The starting design is a 71-residue helical minibinder, modelled against a Gp138 family membrane-puncturing spike protein from Lactobacillaceae. All structures and binding outcomes described here are computed predictions, not measurements.

Target sequence: MPKKVSDPKNKLSDFLTEELIPMIQAAINCHIVGRVISYDKSRHVCDVQPLPLQSDKDKRAALTECVVPASIWQTDEAMVALKAPDYKKMKVGSVVWIGYCDREMDNWTGSSNYQLESKRMHSLQDPVVEAVIKP

Starting binder sequence: SRRARRLRRLRLHRKEYRRPVMHVVRKFRQYILGEDPDEVTLSDDELDAALDRFDGDDVKAAILLMRQSLQ

Predicted structure:
């Protein structure tokens, strides 16, 4: 839809509603659907290709070292050991639901509290695998 | 090493951060400041400096650049 040049009151409202607010909404990273492209089982991290394209139809950059929680890898190991029929573990090609941590995980090492080094929030740099959608 | 890993991740996603910042700042200068859209320029160096200042927070980077355009 083409935009019309409007009077001054409409210019501010149009900028806020059509440009700034959508930018703010898009900057708060919550979740994204992605495909596993590599999986380091010993380190419990994986790399994920986000499936949504950018507005120019380019692929998004890969999310590297996404945290794989024990709810996924421990369940996978247990079900394989039990020889569970029809069970499919997470692997390259699996479709996953990615969540982004509210704050940076740079100094996270385990169960201890850690200090933040940046003000980064809801960042593409802090991805976690929250679920396997399609194994 | 943690700092280096953080900088690599920021650079990996640089395109995804630059695009919305460029778009919103250009729209602000065009619609609010009335500048000629053909003459609105914003260098990659200015974009990267603003993004680096705020650790890739594209909204804060855009606000900084919009504030600078008022000078």
């Amino acid at each position: 839809m083409p935009k019309k040049v409007s009077d001054p009151k409409n210019k501010l409202s149009d900028f806020l509603t059509e440009e700034l607010i959508p930018m703010i909404q898009a900057a708060i990273n919550c979740h994204i659907v992605g495909r596993v492209i590599s999986y380091d089982k010993s380190r419990h991290v994986c790399d994920v290709q986000p499936l949504p394209l950018q507005s120019d139809k380019d692929k998004r950059a890969a999310l590297t070292e996404c945290v794989v929680p024990a709810s996924i890898w421990q369940t996978d190991e247990a079900m394989v050991a039990l020889k569970a029929p029809d069970y499919k573990k997470m692997k390259v090609g699996s479709v996953v639901w990615i969540g982004y941590c509210d704050r940076e995980m740079d100094n996270w090492t385990g169960s201890s509290n850690y200090q933040l080094e940046s003000k980064r929030m809801h960042s593409l740099q802090d991805p976690v695998v929250e679920a396997v959608i399609k194994p | 090493s943690r700092r280096a890993r953080r900088l690599r991740r920021l650079r990996l996603h640089r395109k995804e951060y630059r695009r919305p910042v460029m778009h919103v700042v250009r729209k602000f200068r065009q619609y609010i400041l009335g500048e000629d859209p053909d003459e609105v320029t914003l260098s990659d160096d200015e974009l990267d400096a603003a993004l680096d200042r705020f650790d890739g927070d594209d909204v804060k980077a855009a606000i900084l650049l919009m504030r600078q355009s008022l000078q």

The binder's first helix lies across two kinds of surface. Toward its start it meets polar loops, where R6, R9, K15, E16 and R19 form salt bridges with the target. Farther along, binder V24, K27, F28 and I32 join V59, A62 and M66 from the third helix around a hydrophobic, helical patch formed by target F15, M23 and I24.

Each variant is made from the best design so far, called the incumbent, and compared with it. Mutations carry forward only when they bring a predicted gain.

## Variant 1: R2→Y and M66→V

Binder R2, early in the first helix, rests against target D106 and N107, while binder M66 touches target F15. The two mutations bring a predicted loss. The variant cannot be placed on the target with confidence, so there are no new contacts to read. Valine may be too short to reach target F15, but either mutation could be responsible.

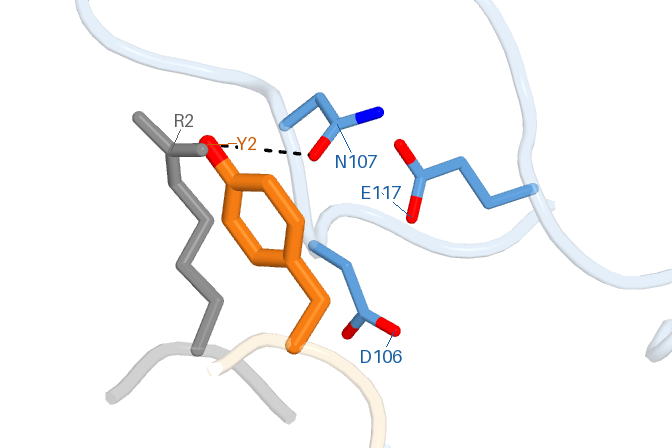
R2→Y near target D106, N107 and E117, with the old side chain gray, the new one orange and target residues blue. Throughout, dashed lines are the polar contacts of just the one model drawn; the description keeps to bonds found in a majority of the models.

## Variant 2: L10→Y and E16→D

In the first helix, L10 only grazes target Q125, whereas E16 forms a salt bridge with target R60 and touches target L124. Predicted binding is about the same. Y10 stays peripheral, and the shorter D16 hydrogen-bonds to target Q54 and the backbone of target A61, which may offset the missing salt bridge.

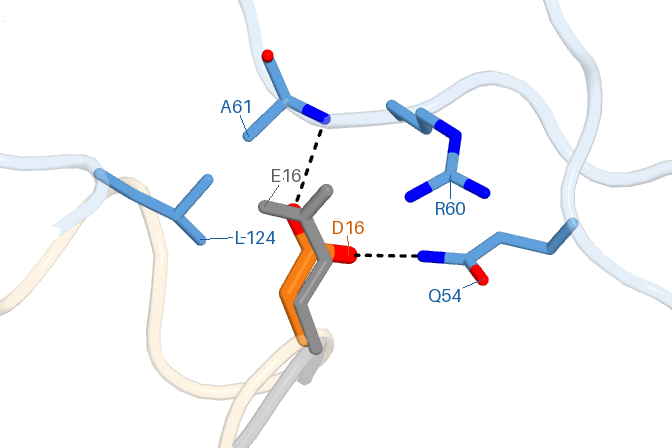
E16→D with target Q54, R60, A61 and L124.

## Variant 3: R6→Y and H23→S

Binder R6 pairs with target D106, though close to the like charge of target R120, and binder H23 hydrogen-bonds to target E19. The result is a predicted loss. Neither new residue does more than brush the target. Giving up these polar interactions is a plausible cause, although their shares cannot be separated.

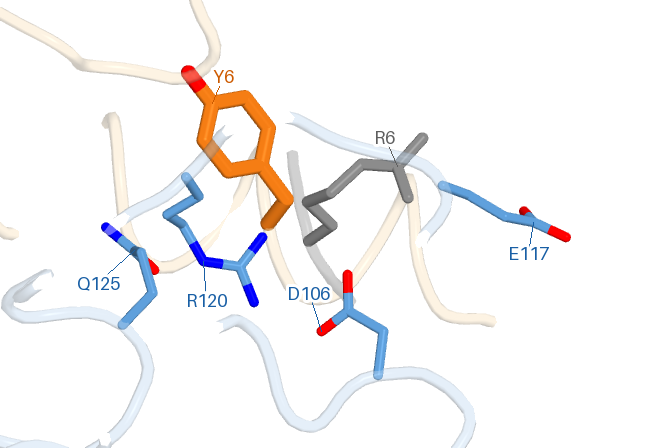
R6→Y among target D106, E117, R120 and Q125.

## Variant 4: R2→N

Binder R2, lying against target D106 and N107, now changes alone. The prediction hardly moves. N2 hydrogen-bonds to target N107 and the backbone of target D106. Exposed hydrogen bonds compete with water, which may be why these add so little.

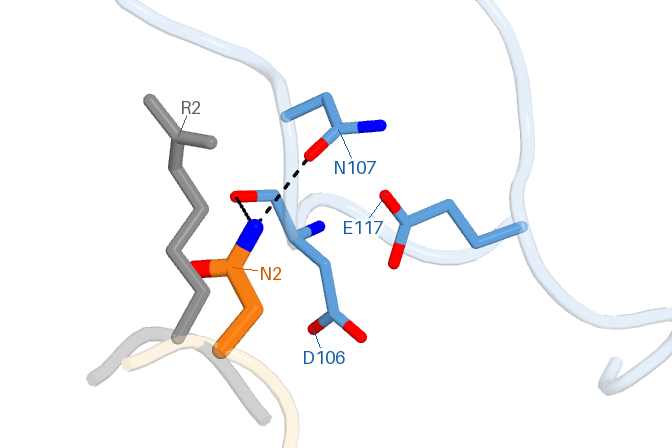
R2→N beside target D106, N107 and E117.

## Variant 5: E16→S and V59→A

Both mutations shorten a side chain: E16 is the salt-bridge partner of target R60, and V59, in the third helix, sits against target I24. A predicted loss follows, with no reliable binding arrangement. Losing the charge pair, the hydrophobic contact or both could account for it.

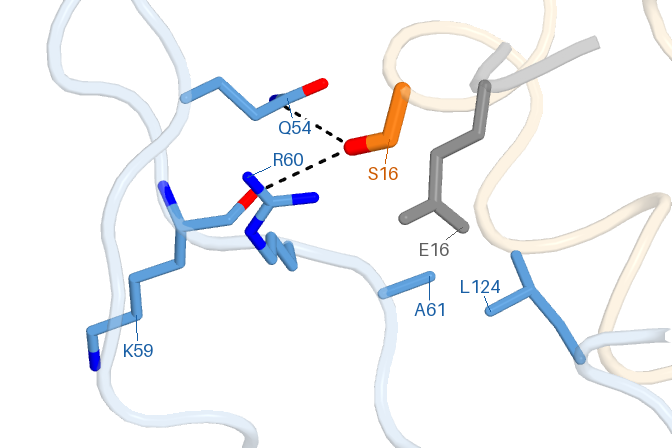
E16→S with target Q54, K59, R60, A61 and L124.

## Variant 6: D58→F

Binder D58, in the third helix, holds a negative charge against the nonpolar target M23. Phenylalanine leaves predicted binding essentially level, so the starting design is still the incumbent. The ring reaches target M23 and A27, and binder V59 gains contact with that methionine as binder P20 loses it. The packing may be more rearranged than improved.

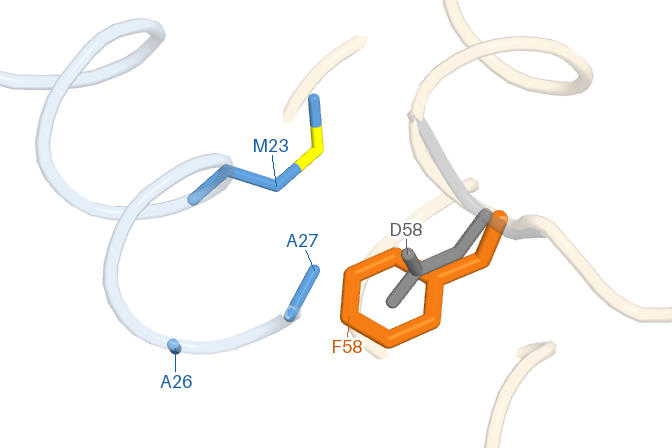
D58→F next to target M23, A26 and A27.

## Variant 7: F28→W

Binder F28, late in the first helix, leans on target F15. Enlarging it to tryptophan gives a predicted gain, and the variant becomes the incumbent. W28 keeps the same partner, while binder Y31 now touches target D14, binder L12 touches target T64, and binder I32 leaves target F15. This lone mutation earns the credit, perhaps because its broader ring covers the target's phenylalanine more fully.

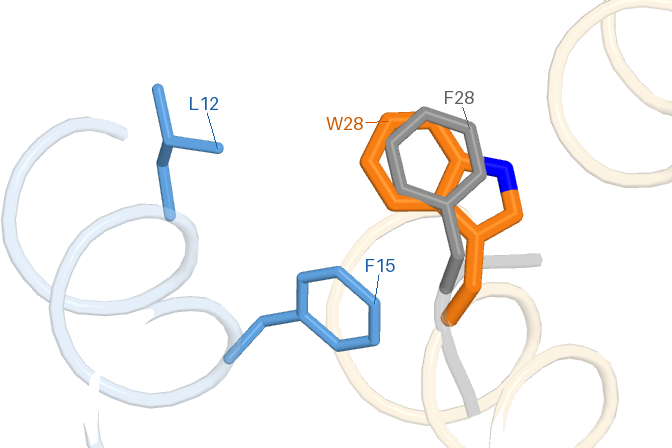
F28→W beside target L12 and F15.

## Variant 8: D58→T

Binder D58, still against target M23, becomes threonine this time. This is a predicted gain, and T58 joins W28 in the incumbent. The threonine only skims target M23 and A27. Elsewhere some packing is lost, and binder R2 gains a salt bridge with target E117. A small, uncharged residue may suit this edge of the hydrophobic patch, though removing the charge is probably not enough, since phenylalanine does that too.

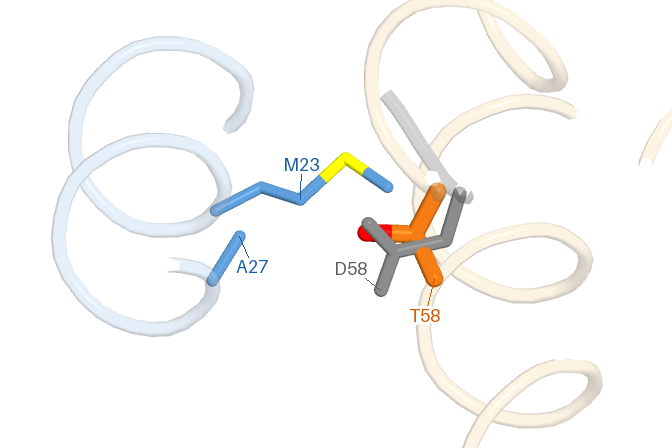
D58→T with target M23 and A27.

## Variant 9: H13→Y and R19→K

Midway along the first helix, H13 touches target A61 and L124, while R19 hydrogen-bonds to target Q54 and pairs with target D56. Together the mutations yield a predicted gain, and both carry forward.

Y13 extends its packing to target L63 and Q125 and hydrogen-bonds to the backbones of target T64 and L124. K19 forms salt bridges with target D56 and D58, which binder K15 gives up. Either the fuller contact with the loops or the new charge pairing could be the source.

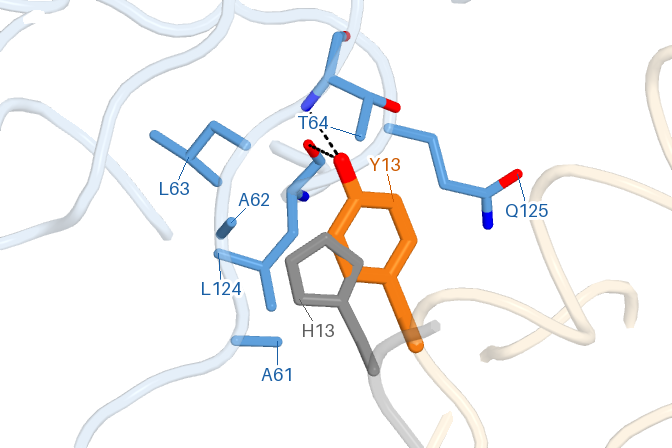
H13→Y among target A61, L63, T64, L124 and Q125.

## Variant 10: R6→H

In the incumbent, binder R6 makes only glancing contact around target D106 and R120. Histidine makes no appreciable difference to the prediction. H6 rests on target R120 and hydrogen-bonds to it, and binder R5 pairs with target E65, but these additions apparently count for little.

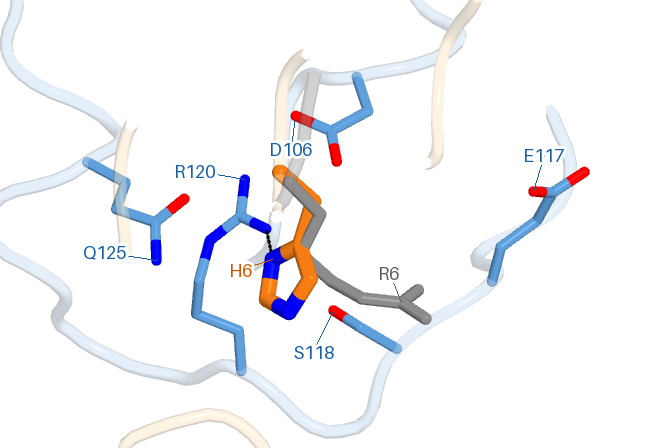
R6→H near target D106, E117, S118, R120 and Q125.

## Variant 11: W28→Y and D55→L

Binder W28 covers target F15, and D55, in a binder loop, sits loosely by target S118, R120 and Q125. The predicted loss is large, and no dependable placement emerges. A smaller, more polar ring may cover target F15 less well, in keeping with the earlier gain from tryptophan. Putting leucine beside polar target loops could also contribute.

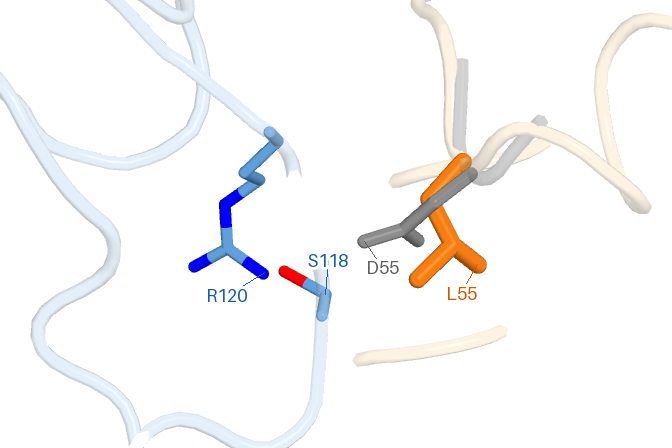
D55→L beside target S118 and R120.

## Variant 12: R6→E and Y17→L

One mutation reverses the charge of the loosely engaged binder R6. The other replaces Y17, which touches target L124 and hydrogen-bonds to target Q125. Predicted binding holds steady. E6 forms a salt bridge with target R120 but sits near the negative target D106, and L17 keeps little contact. With both charges nearby on the target, a reversal probably trades one repulsion for another.

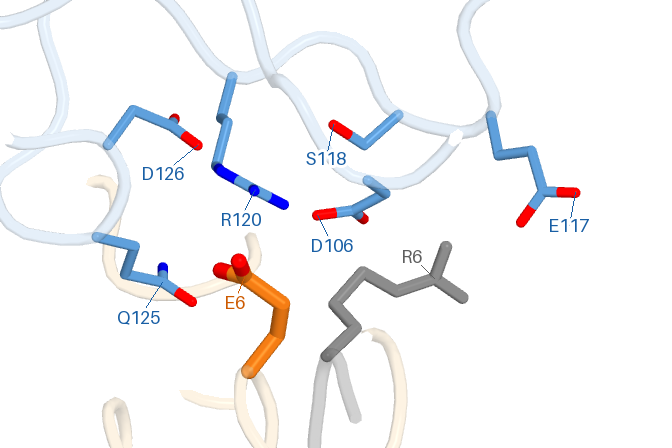
R6→E with target D106, E117, R120 and D126 among its neighbours.

## Variant 13: Y13→Q and I32→N

Binder Y13 nestles among the target loops around A61 and L124, while binder I32 lies against target K11 and L12. These polar replacements produce a large predicted loss. Q13 still touches target A61 and L124 but lacks the backbone hydrogen bonds, and N32 has no lasting contact. Lost hydrophobic packing at position 32 is a plausible cause, though glutamine at 13 may share the blame.

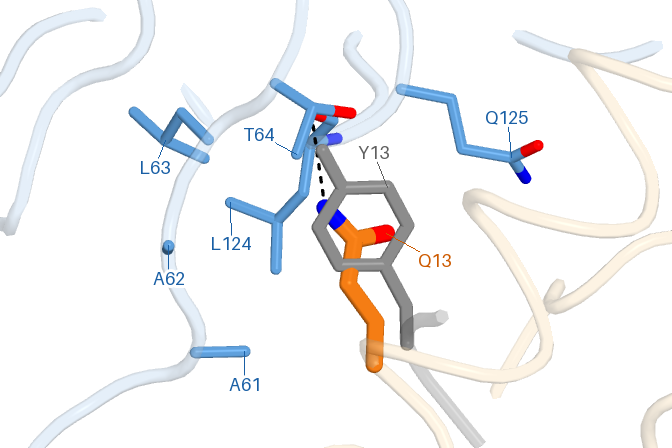
Y13→Q among target A61, L63, T64, L124 and Q125.

## Variant 14: R2→N

This mutation returns in a different background, where binder R2 hydrogen-bonds to target N107 and touches target E117. Again the prediction is about unchanged. N2 now has no consistent partner, which suggests that the arginine's contacts are dispensable.

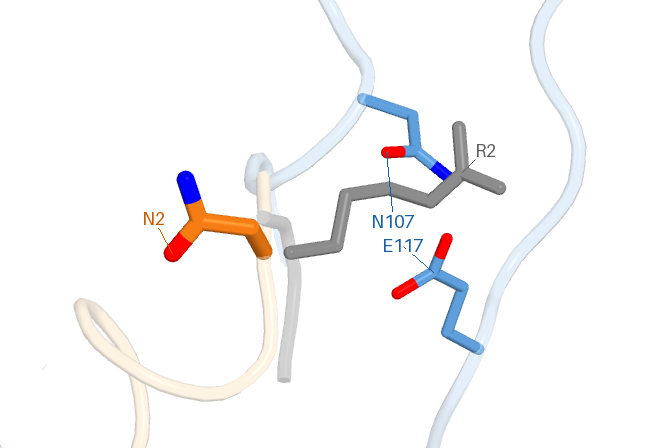
R2→N beside target N107 and E117.

## Variant 15: R2→I

The same binder arginine, next to target N107 and E117, is swapped for a branched hydrophobic residue. Neither gain nor loss is predicted. I2 settles against target D106 and N107. With charged, polar and aliphatic residues faring alike, this position seems to contribute little.

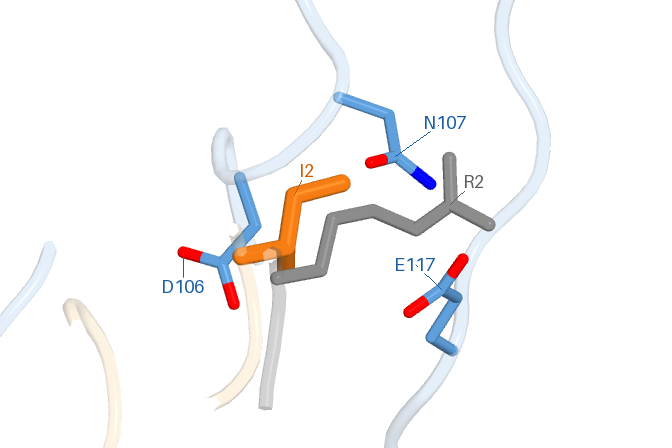
R2→I with target D106, N107 and E117.

## Variant 16: P20→L and V59→Y

Binder P20, within the first helix, lightly touches target M23, and binder V59 fits against target M23 and I24. Enlarging both leads to a large predicted loss and leaves the binder's placement uncertain. Tyrosine may crowd a site that suits valine, or replacing proline may alter the shape of the helix.

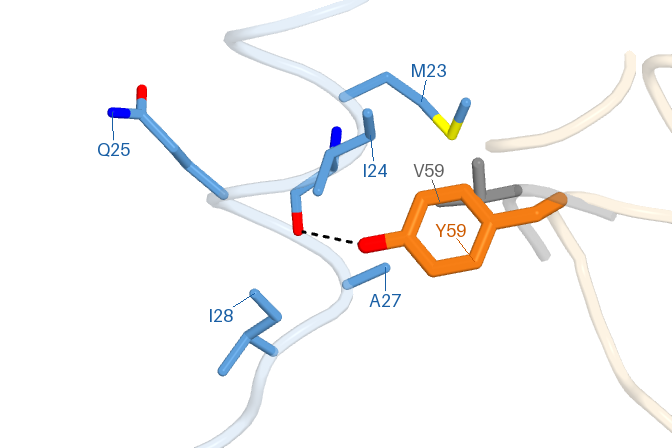
V59→Y near target M23, I24, Q25, A27 and I28.

## Variant 17: D55→W

Binder D55, at the fringe of target S118, R120 and Q125, now changes alone. The predicted effect is negligible, and W55 merely brushes target Q125. Since this loop tolerates a bulky hydrophobic residue, W28→Y becomes the likelier cause of the loss in variant 11.

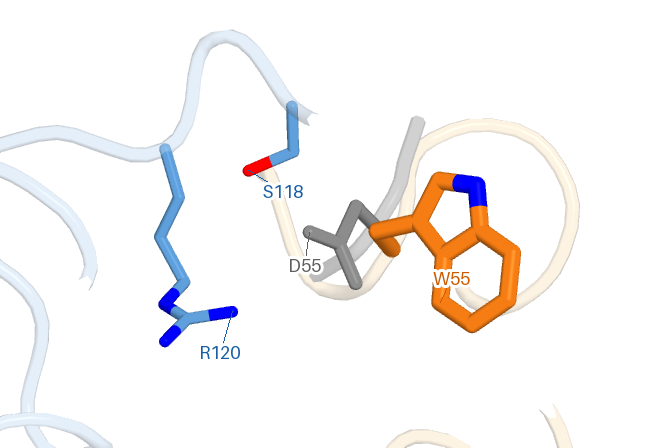
D55→W next to target S118 and R120.

## Variant 18: V24→L and T58→F

Binder V24 contacts target F15 and M23, while binder T58 just reaches target M23 and A27. The outcome is a large predicted loss. Yet both new residues touch more: L24 adds target E19 and L20, and F58 presses on target M23 and A27. Farther off, binder Y13 loses its contact with target A61 and its hydrogen bond to target L124. Extra bulk around target M23 may push the binder out of register.

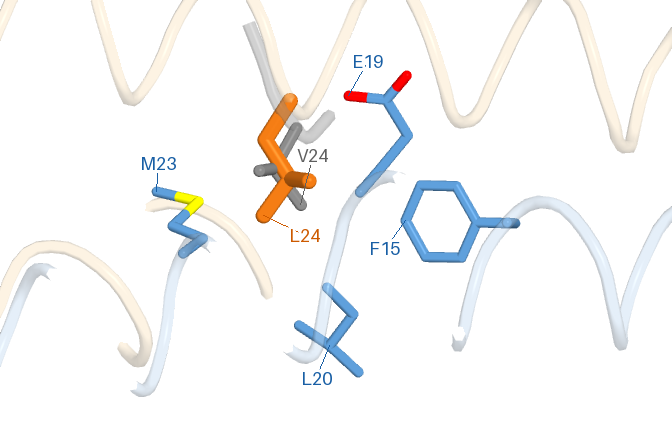
V24→L among target F15, E19, L20 and M23.

## Variant 19: R9→Y and Y13→L

Binder R9 pairs with target D106 and touches target Q125, but lies near the positive target R120. Binder Y13 has its broad packing and its hydrogen bonds to the backbones of target T64 and L124. Replacing both gives a predicted gain and a new incumbent.

The new residues' own contacts do not explain this, as Y9 scarcely reaches target Q125 and L13 has no steady partner. Nearby, binder R5, R8 and L12 gain contact with target D106, Q125 and L124, respectively. The helix may settle differently, perhaps helped by less repulsion from target R120, but neither mutation can be credited alone.

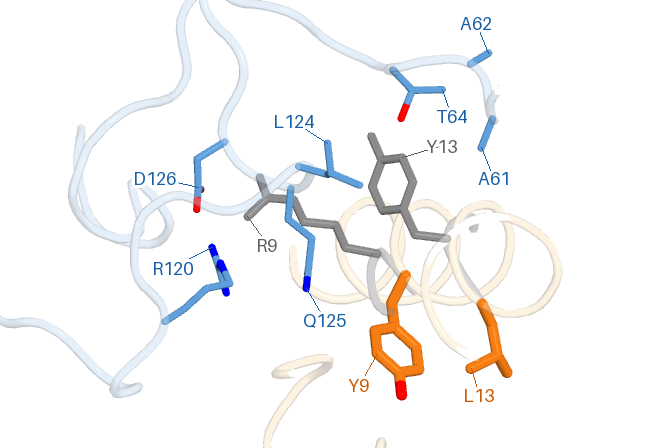
R9→Y and Y13→L with target A61, T64, R120, L124 and Q125.

## The resulting design

Variant 19 is the best design overall, carrying R9→Y, H13→L, R19→K, F28→W and D58→T relative to the start. It shows a large predicted gain over the starting design, and its interface is modelled with confidence.

Final binder sequence: SRRARRLRYLRLLRKEYRKPVMHVVRKWRQYILGEDPDEVTLSDDELDAALDRFDGDTVKAAILLMRQSLQ

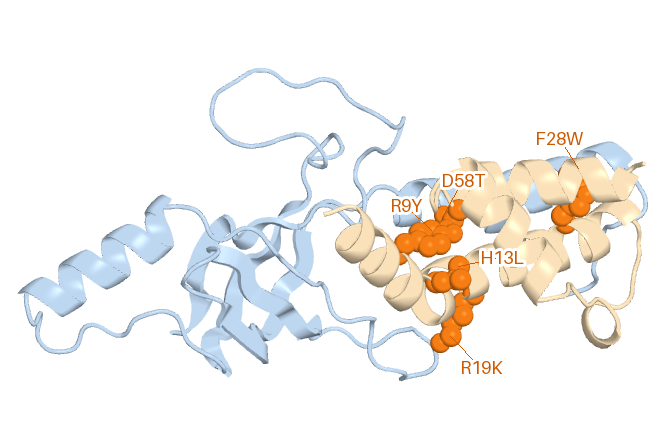
The whole final complex, with the target pale blue, the binder pale orange and side chains that differ from the start as orange spheres.

The predictions favor a close hydrophobic fit around target F15, M23 and I24. The clearest evidence, from single mutations, supports a large aromatic tryptophan at binder position 28 and a small, neutral threonine at 58. Around them, the binder keeps compact V24, V59 and A62 and the larger nonpolar I32 and M66. Every variant that alters 24, 32, 59 or 66 is a predicted loss, though each includes a second mutation.

Beyond that patch, the favored design matches the target's polar groups. Binder K15 and K19 offer positive charge to the acidic loop holding target D56 and D58, binder E16 offers negative charge to target R60, and binder R5 pairs with target D106. Binder H23 and Y31 hydrogen-bond to target E19 and E18, respectively. Uncharged tyrosine and leucine are favored as a pair at binder positions 9 and 13, while positions 2, 6 and 55 accept quite different side chains with little predicted effect.

The changes to avoid, going by the paired mutations, are adding bulk at several positions around target M23, making the binder's hydrophobic contacts smaller or more polar, and removing polar interactions with nothing in return. More contacts alone do not mean better predicted binding, so each mutation is best judged by how the whole interface responds.